The target was a four helix bundle protein from Candidatus Peregrinibacteria.

Target sequence: MTQNIIQDKSYTFGLQMVHLCRNIAEKNKEYILTRQLMKSGTSIGANVQEASEAQSRKDFISKLSISLKETKETEYWLRLIRDSNLASTPIMNGHIDLCNELKYLLIASIKTAKNNNK

Starting nanobody, numbered sequentially along the chain: QVQLVESGGGSVQAGGSLRLSCAASGNLFWFFAVGWFRQAPGKEREGVAALILTDGSTYYADSVKGRFTVSLDNAKNTVYLQMNSLKPEDTALYYCAAAKWLDRSRVLRPSQYDYWGQGTQVTVSA

Folding the sequences together gives this model.
């Protein structure tokens, strides 16, 4: 099962979003987009963590679905920051790639949970 | 299990240039930092350069500032060390290393790094 992998990667990604957002805010004095990215980027892992404590399969799927929504929103903010030249393109592309990795892990985990008949 | 593989080492005359590559088996961006280290015979391993992957910050040892540049090609999942104006004292075995987390004030300390490549030899003749 990939749950430990998702928990570890979503936590690591959230920490990276904290550092990235603080760096962009400090260097560019940009606080609106970075606040949005920080909020959505850290929410991915928060909801994965809540899913690990789920009381039912339905609740588990619901929490992971919230994480997936946050992952898609996070990609939007990362692309906006990249295309606005608020951080270097290679760095932003690297974070977008990680964000997509999380998206696919979450999709796979949700699909598996929906197919289980427990 | 991340594997790091250095390449690009070789022999060059003083004043010459080499570009070292550090390729990783997994996405480098899951690490906080990638560093370049070197060890000359009879000396301790020392930090040369580092790249903080989360924000792109770079760090250099005083002995290489202005001559060496660390860079990233995320399409190739590779970190480079461009070494210009090479000197005989740059002769060493060069290592790439990655850290899941580190203290930025110690970014050039080998003990901060969790994963290591096998090294690539750089030899600079007078």
């Amino acid at each position: 099962m990939t749950q430990n992998i998702i928990q570890d990667k979503s936590y690591t990604f959230g920490l990276q979003m904290v550092h990235l957002c603080r760096n962009i805010a400090e260097k560019n004095k940009e606080y609106i987009l970075t606040r949005q990215l920080m909020k959505s980027g850290t929410s991915i892992g928060a909801n994965v963590q809540e899913a690990s404590e789920a009381q039912s399969r339905k609740d588990f799927i619901s929490k992971l679905s919230i994480s997936l929504k946050e992952t898609k929103e996070t990609e939007y903010w990362l692309r906006l920051i990249r295309d606005s030249n608020l951080a270097s393109t290679p760095i932003m592309n690297g974070h977008i790639d990680l964000c997509n990795e999380l998206k696919y892990l979450l999709i796979a985990s949700i699909k598996t949970a929906k197919n289980n008949n427990k | 299990q991340v594997q790091l593989v250095e390449s690009g080492g070789g022999s060059v005359q003083a004043g010459g240039s080499l570009r070292l590559s550090c390729a990783a088996s997994g996405n480098l961006f899951w690490f906080f930092a990638v560093g370049w280290f070197r060890q000359a015979p009879g000396k301790e391993r020392e930090g040369v350069a580092a790249l903080i992957l989360t924000d792109g910050s770079t760090y250099y040892a005083d002995s290489v500032k202005g001559r060496f540049t660390v860079s990233l090609d995320n399409a190739k999942n590779t970190v480079y060390l461009q070494m210009n104006s090479l000197k005989p004292e740059d002769t060493a075995l060069y290592y790439c290393a990655a850290a899941k987390w580190l203290d930025r004030s110690r970014v050039l300390r080998p003990s901060q790094y969790d994963y290591w490549g096998q090294g690539t030899q750089v030899t600079v003749s007078a």

All structures and binding outcomes described here were computed rather than measured.

The first mutant gave the nanobody histidine in place of Asn27 and isoleucine in place of both Phe32 and Leu53. In CDR1, Asn27 had rested on target Leu98 and Phe32 on target His19, while Leu53 in CDR2 had grazed target Ile91 and His95. When these mutations were introduced, predicted binding declined sharply. No reliable binding pose emerged, and no single mutation could be blamed. The starting nanobody remained the template, the best design so far.

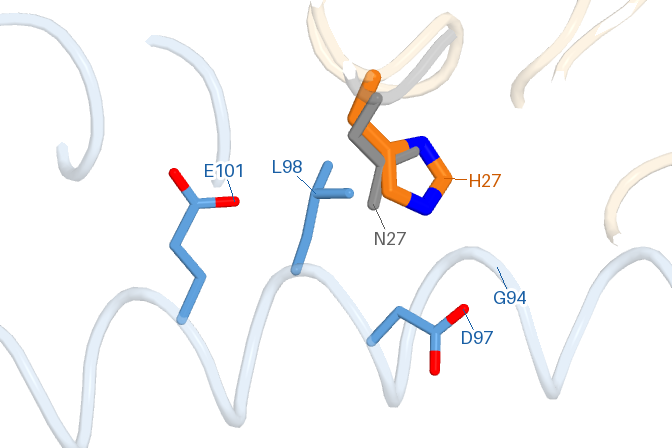
Histidine in place of Asn27 near target Leu98 and Glu101, with the old side chain gray, the new one orange and target residues blue. These views use one predicted model apiece and draw its polar contacts as dashes; the description keeps to bonds found in a majority of the models.

Next came tyrosine in place of Phe29, glycine in place of Trp30 and glutamate in place of Gly56. In CDR1, Phe29 had covered target Ile91, Gly94 and Leu98, its backbone hydrogen-bonded to target Gln16. Trp30 had lain against target Lys9, Thr12, Leu98 and Glu101, hydrogen-bonding to the last, and Gly56 in CDR2 had brushed target Ile91. The predicted consequence was greatly weakened binding. The nanobody could not be placed with confidence, and the three effects were inseparable.

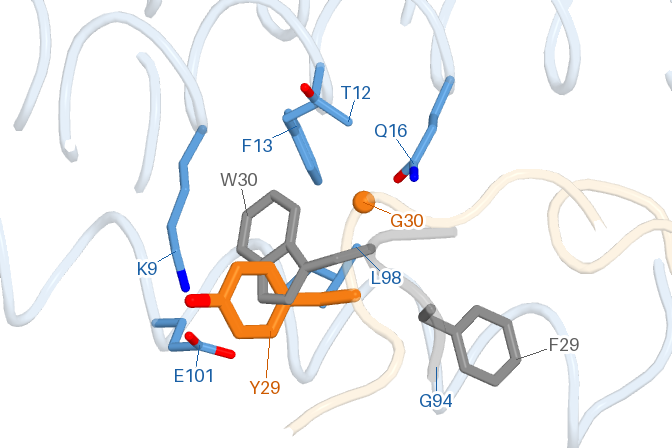
Tyrosine in place of Phe29 and glycine in place of Trp30, overlaid on the template's pose near target Thr12, Gln16 and Leu98.

Glutamine in place of Trp30 was tried alone, removing the indole from target Lys9, Thr12, Leu98 and Glu101. Much tighter binding was computed, and this mutant became the template. Gln30 took over from Phe29 the backbone hydrogen bond to target Gln16. Binder Asn27 gained a hydrogen bond to target Glu101, Phe29 reached target His95, and binder Thr54 exchanged its contacts with target Gln16 and His95 for packing against His19. The bulky indole may have kept the loops from settling favorably.

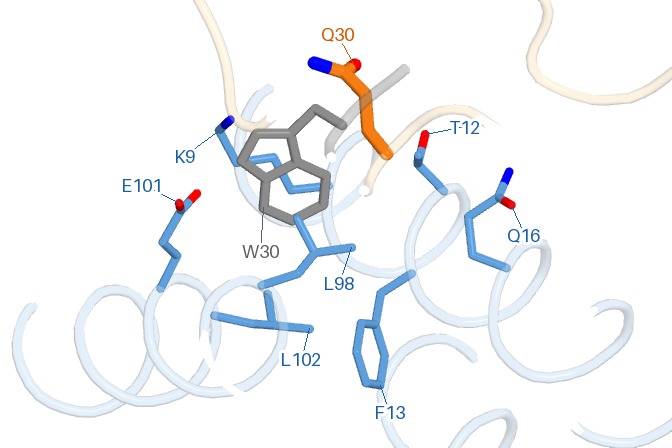
Glutamine in place of Trp30, near target Thr12, Gln16, Leu98 and Glu101.

Methionine in place of Asp55 changed a CDR2 residue that had leaned on target Asn23. This mutant showed greatly reduced predicted binding. It had no dependable pose, perhaps because a longer, nonpolar side chain suited this polar spot poorly.

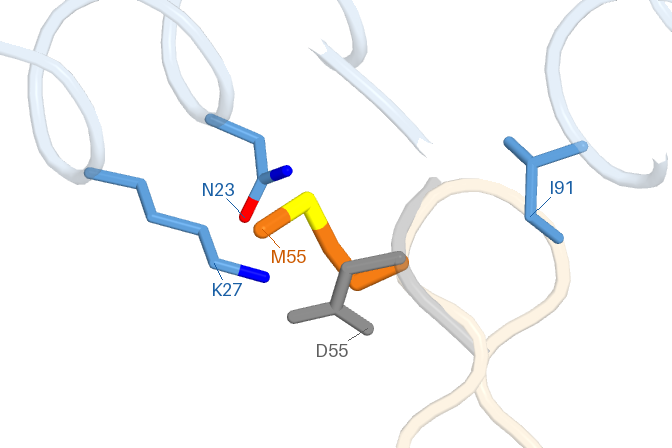
Methionine in place of Asp55, overlaid on the template's pose near target Asn23 and Lys27.

Glutamine in place of Phe29 removed the ring lying across target Ile91, Gly94, His95 and Leu98. The prediction flagged a large loss of affinity. No convincing complex was found. Glycine leaves a hollow on a helix surface, which a flat ring probably filled better than a flexible amide.

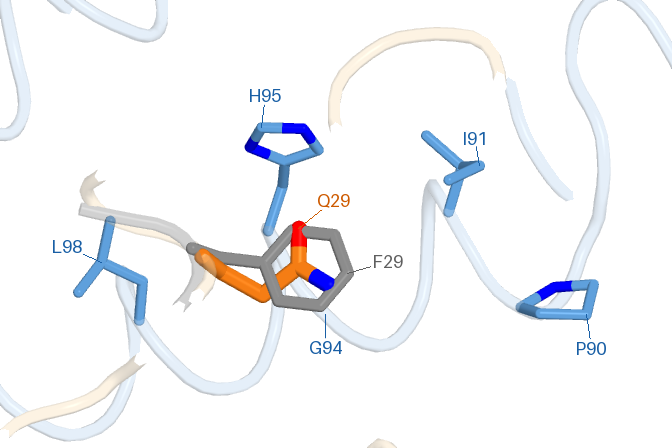
Glutamine in place of Phe29, overlaid on the template's pose near target Ile91, Gly94 and Leu98.

Phenylalanine in place of Leu53 enlarged a CDR2 residue that had only skimmed target Ile91 and His95. When it was introduced, predicted binding improved, and the mutation was carried forward. The Phe53 backbone hydrogen-bonded to target His95, and binder Asp55 gained a hydrogen bond to target Asn23. Since neither bond involved the ring, it may have helped by positioning the loop.

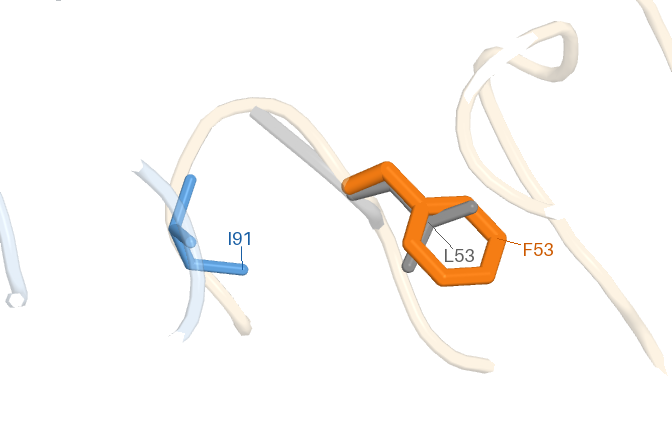
Phenylalanine in place of Leu53, near target Ile91.

Asparagine in place of Phe29 put a short amide where the ring had met target Ile91, Gly94, His95 and Leu98. The modelled consequence was severely weakened binding. The pose was uncertain, and asparagine was probably too small and polar for this largely hydrophobic patch.

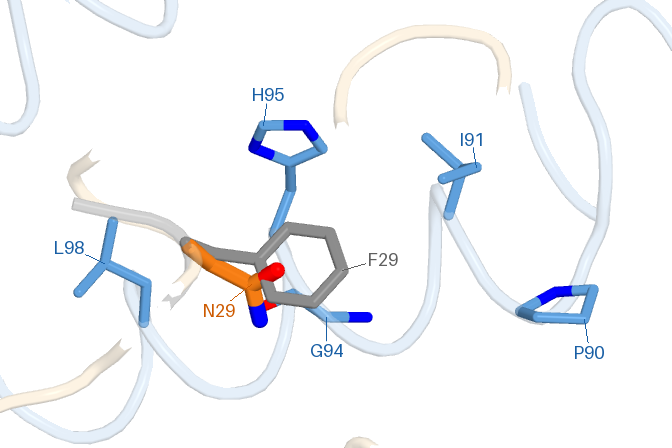
Asparagine in place of Phe29, overlaid on the template's pose near target Gly94, His95 and Leu98.

In CDR3, threonine in place of Trp101 removed a ring that had pressed against target His19. Much weaker binding was computed. Thr101 made no lasting target contact. Backbone bonding to target Gln16 shifted from binder Gln30 to Phe29 and Phe31, and although binder Phe32 reached target Leu15, Thr54 left target Leu20 and Asn23. Losing this position's hold on His19 without a substitute may have let the interface slip.

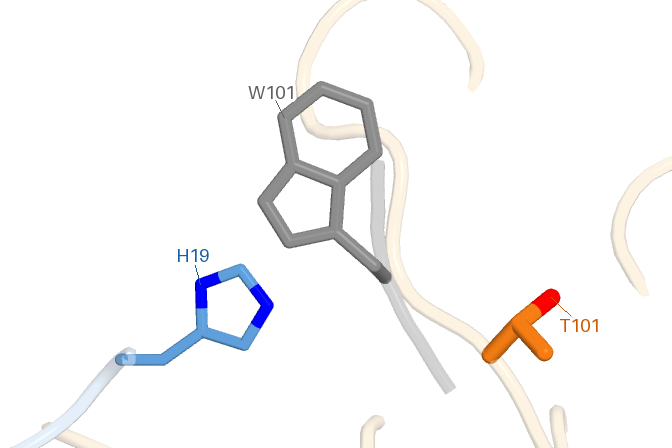
Threonine in place of Trp101, near target His19.

The next mutant combined tyrosine in place of Phe29, threonine in place of Arg109 and glycine in place of Gln112. Phe29 had covered target Ile91, Gly94, His95 and Leu98, whereas the two CDR3 residues had no persistent target contact. The mutant showed improved predicted binding, and all three mutations entered the template. Tyr29 kept the same partners, consistent with an aromatic ring suiting the patch, while Thr109 and Gly112 remained unengaged. The contacts did not explain the gain or identify its source.

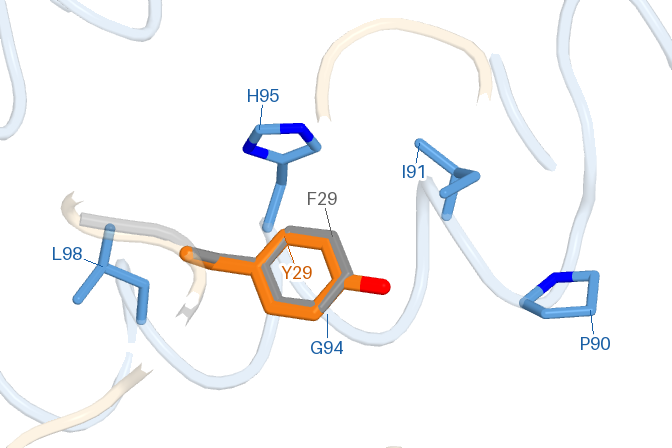
Tyrosine in place of Phe29, near target Ile91, Gly94, His95 and Leu98.

Serine in place of Arg104 shortened a CDR3 side chain in glancing contact with target Asn23. The prediction indicated about the same affinity, and the template kept arginine. Ser104 had no stable partner on the target, suggesting that the original contact had contributed little.

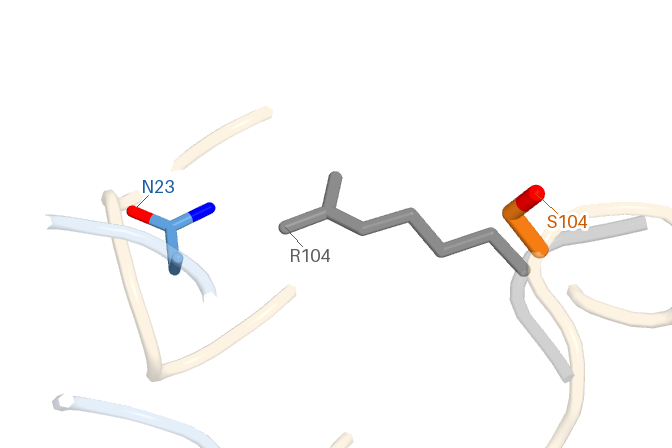
Serine in place of Arg104, near target Asn23.

Isoleucine in place of Tyr29 substituted a branched aliphatic group for the ring on target Ile91, Gly94, His95 and Leu98. When it was introduced, predicted binding fell steeply. No trustworthy pose remained, implying that the patch needed a broad, flat shape as well as hydrophobicity.

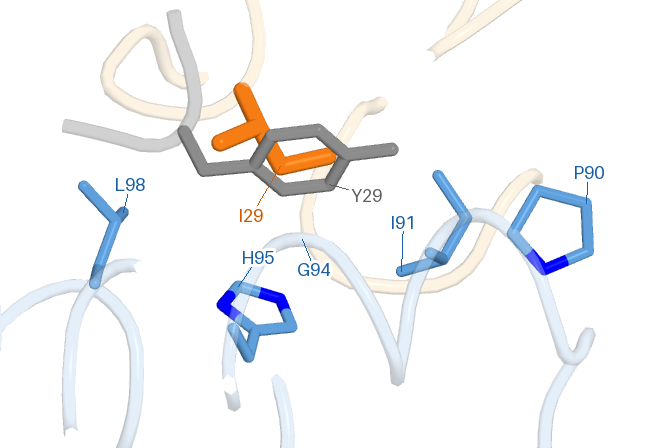
Isoleucine in place of Tyr29, near target Ile91, Gly94 and Leu98.

Tryptophan in place of Asp55 changed a residue that by now lay against target Asn23, hydrogen-bonded to it and formed a salt bridge with target Lys27. The predicted consequence was far weaker binding. The complex could not be modelled reliably. Like methionine, tryptophan added bulk and removed the negative charge, either of which could have been costly.

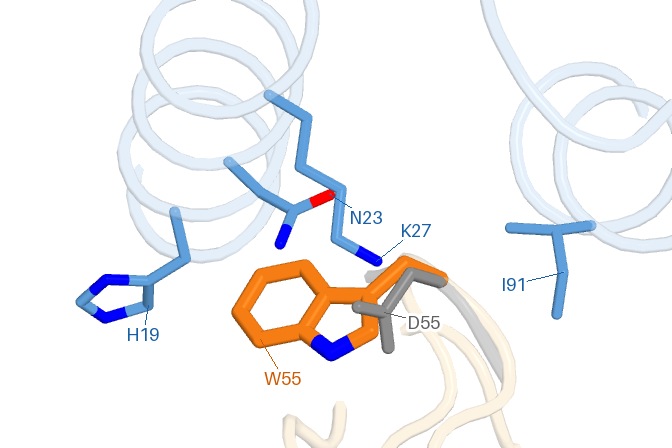
Tryptophan in place of Asp55, overlaid on the template's pose near target Asn23 and Lys27.

Asparagine in place of Trp101 exchanged the indole resting on target His19 for a small amide. Tighter binding was computed, and this mutant became the template. Asn101 hydrogen-bonded to His19, which threonine had not done. Engaging that histidine therefore seemed to matter more than side-chain size.

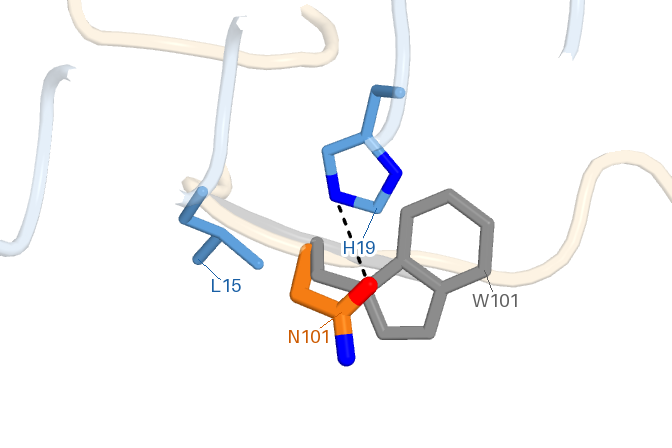
Asparagine in place of Trp101, near target Leu15 and His19.

Arginine in place of Tyr29 brought a positive charge to the position covering target Ile91, Gly94, His95 and Leu98. The mutant showed sharply reduced predicted binding. Its placement was unresolved, plausibly because a charged group is costly to bury against nonpolar side chains.

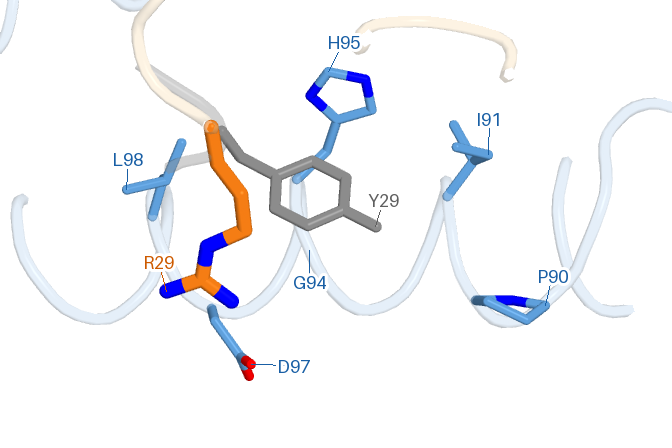
Arginine in place of Tyr29, near target Ile91, His95, Asp97 and Leu98.

Another mutant carried leucine in place of both Phe31 and Phe53, with glycine in place of Asn101. Phe31 had lightly touched target Gln16, the Phe53 backbone had hydrogen-bonded to target His95, and Asn101 had done so to target His19. The prediction flagged a large drop in affinity. No credible pose was obtained. Giving up two previously favorable residues was a likely cause, though the individual effects were not separated.

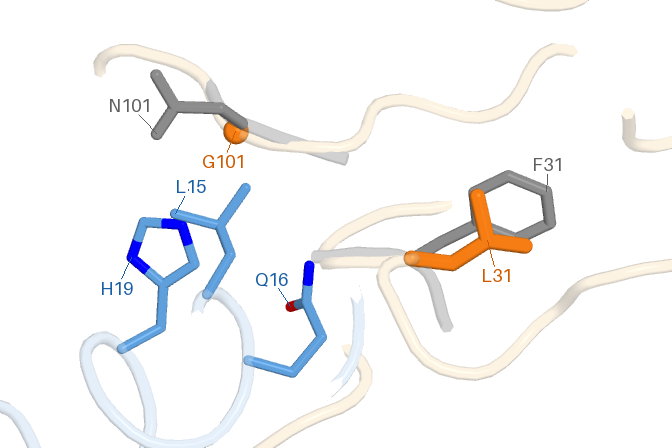
Glycine in place of Asn101 and leucine in place of Phe31, overlaid on the template's pose near target Gln16 and His19.

Lysine in place of Phe53 altered the residue whose backbone bonded to target His95. When it was introduced, predicted binding declined greatly. No well-defined complex resulted. Lysine has the same backbone groups, so its flexible, charged side chain may have failed to support the loop's shape.

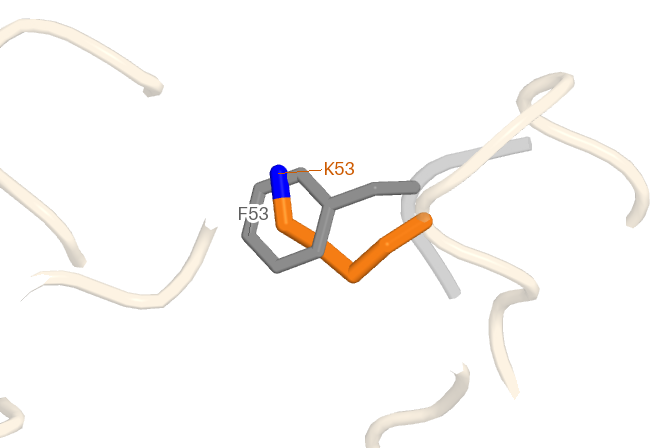
Lysine in place of Phe53, with no target residue close enough to be drawn.

Within CDR1, histidine in place of Tyr29 was combined with tryptophan in place of Phe31 and asparagine in place of Phe32. Tyr29 had occupied the patch around target Gly94, and Phe31 had grazed target Gln16. Phe32 had rested on target His19 while hydrogen-bonding through its backbone to Gln16. The computed consequence was much weaker binding. The pose was indeterminate. Lost packing at binder positions 29 and 32 may have contributed, but no mutation was isolated.

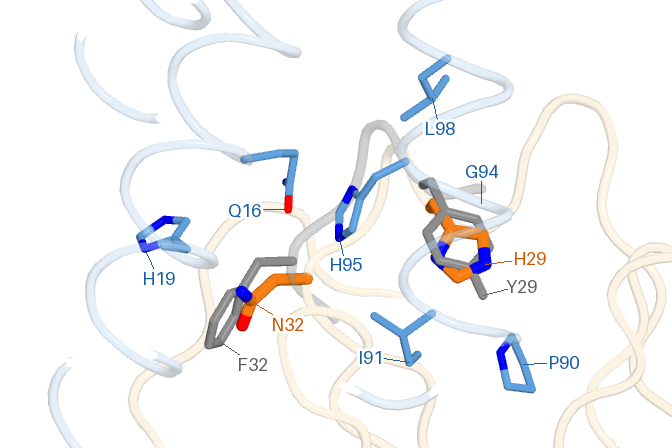
Histidine in place of Tyr29 and asparagine in place of Phe32, near target Gln16, His19, Gly94 and Leu98.

The best design overall carried Tyr29, Gln30, Phe53, Asn101, Thr109 and Gly112. Its interface was modelled with confidence, and it was predicted to bind far better than the starting nanobody.

Final sequence: QVQLVESGGGSVQAGGSLRLSCAASGNLYQFFAVGWFRQAPGKEREGVAALIFTDGSTYYADSVKGRFTVSLDNAKNTVYLQMNSLKPEDTALYYCAAAKNLDRSRVLTPSGYDYWGQGTQVTVSA

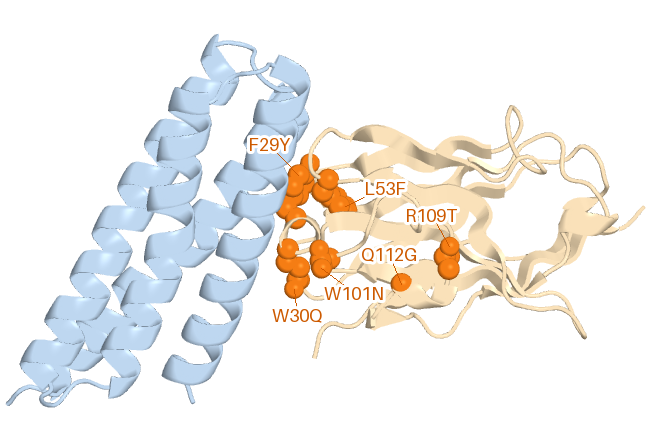
The final complex, with the target pale blue, the binder pale orange and side chains that differ from the start as orange spheres.

The predictions favored a binder with phenylalanine or tyrosine at position 29, covering target Ile91, Gly94, His95 and Leu98. Around that ring they preferred glutamine to tryptophan at 30, phenylalanine at 53, aspartate at 55 to pair with target Asn23 and Lys27, and asparagine at 101 to hydrogen-bond with target His19. Supporting contacts joined binder Asn27 to target Leu98 and Glu101, binder Phe32 and Thr54 to target His19, framework Asn74 to target Pro90, and binder Lys100 to target Thr12. The backbone at binder positions 30, 32 and 100 held target Gln16.

The predictions disfavored amides, isoleucine or arginine at 29, lysine at 53, large nonpolar residues at 55, and threonine at 101, which lost that position's contact with the target's histidine.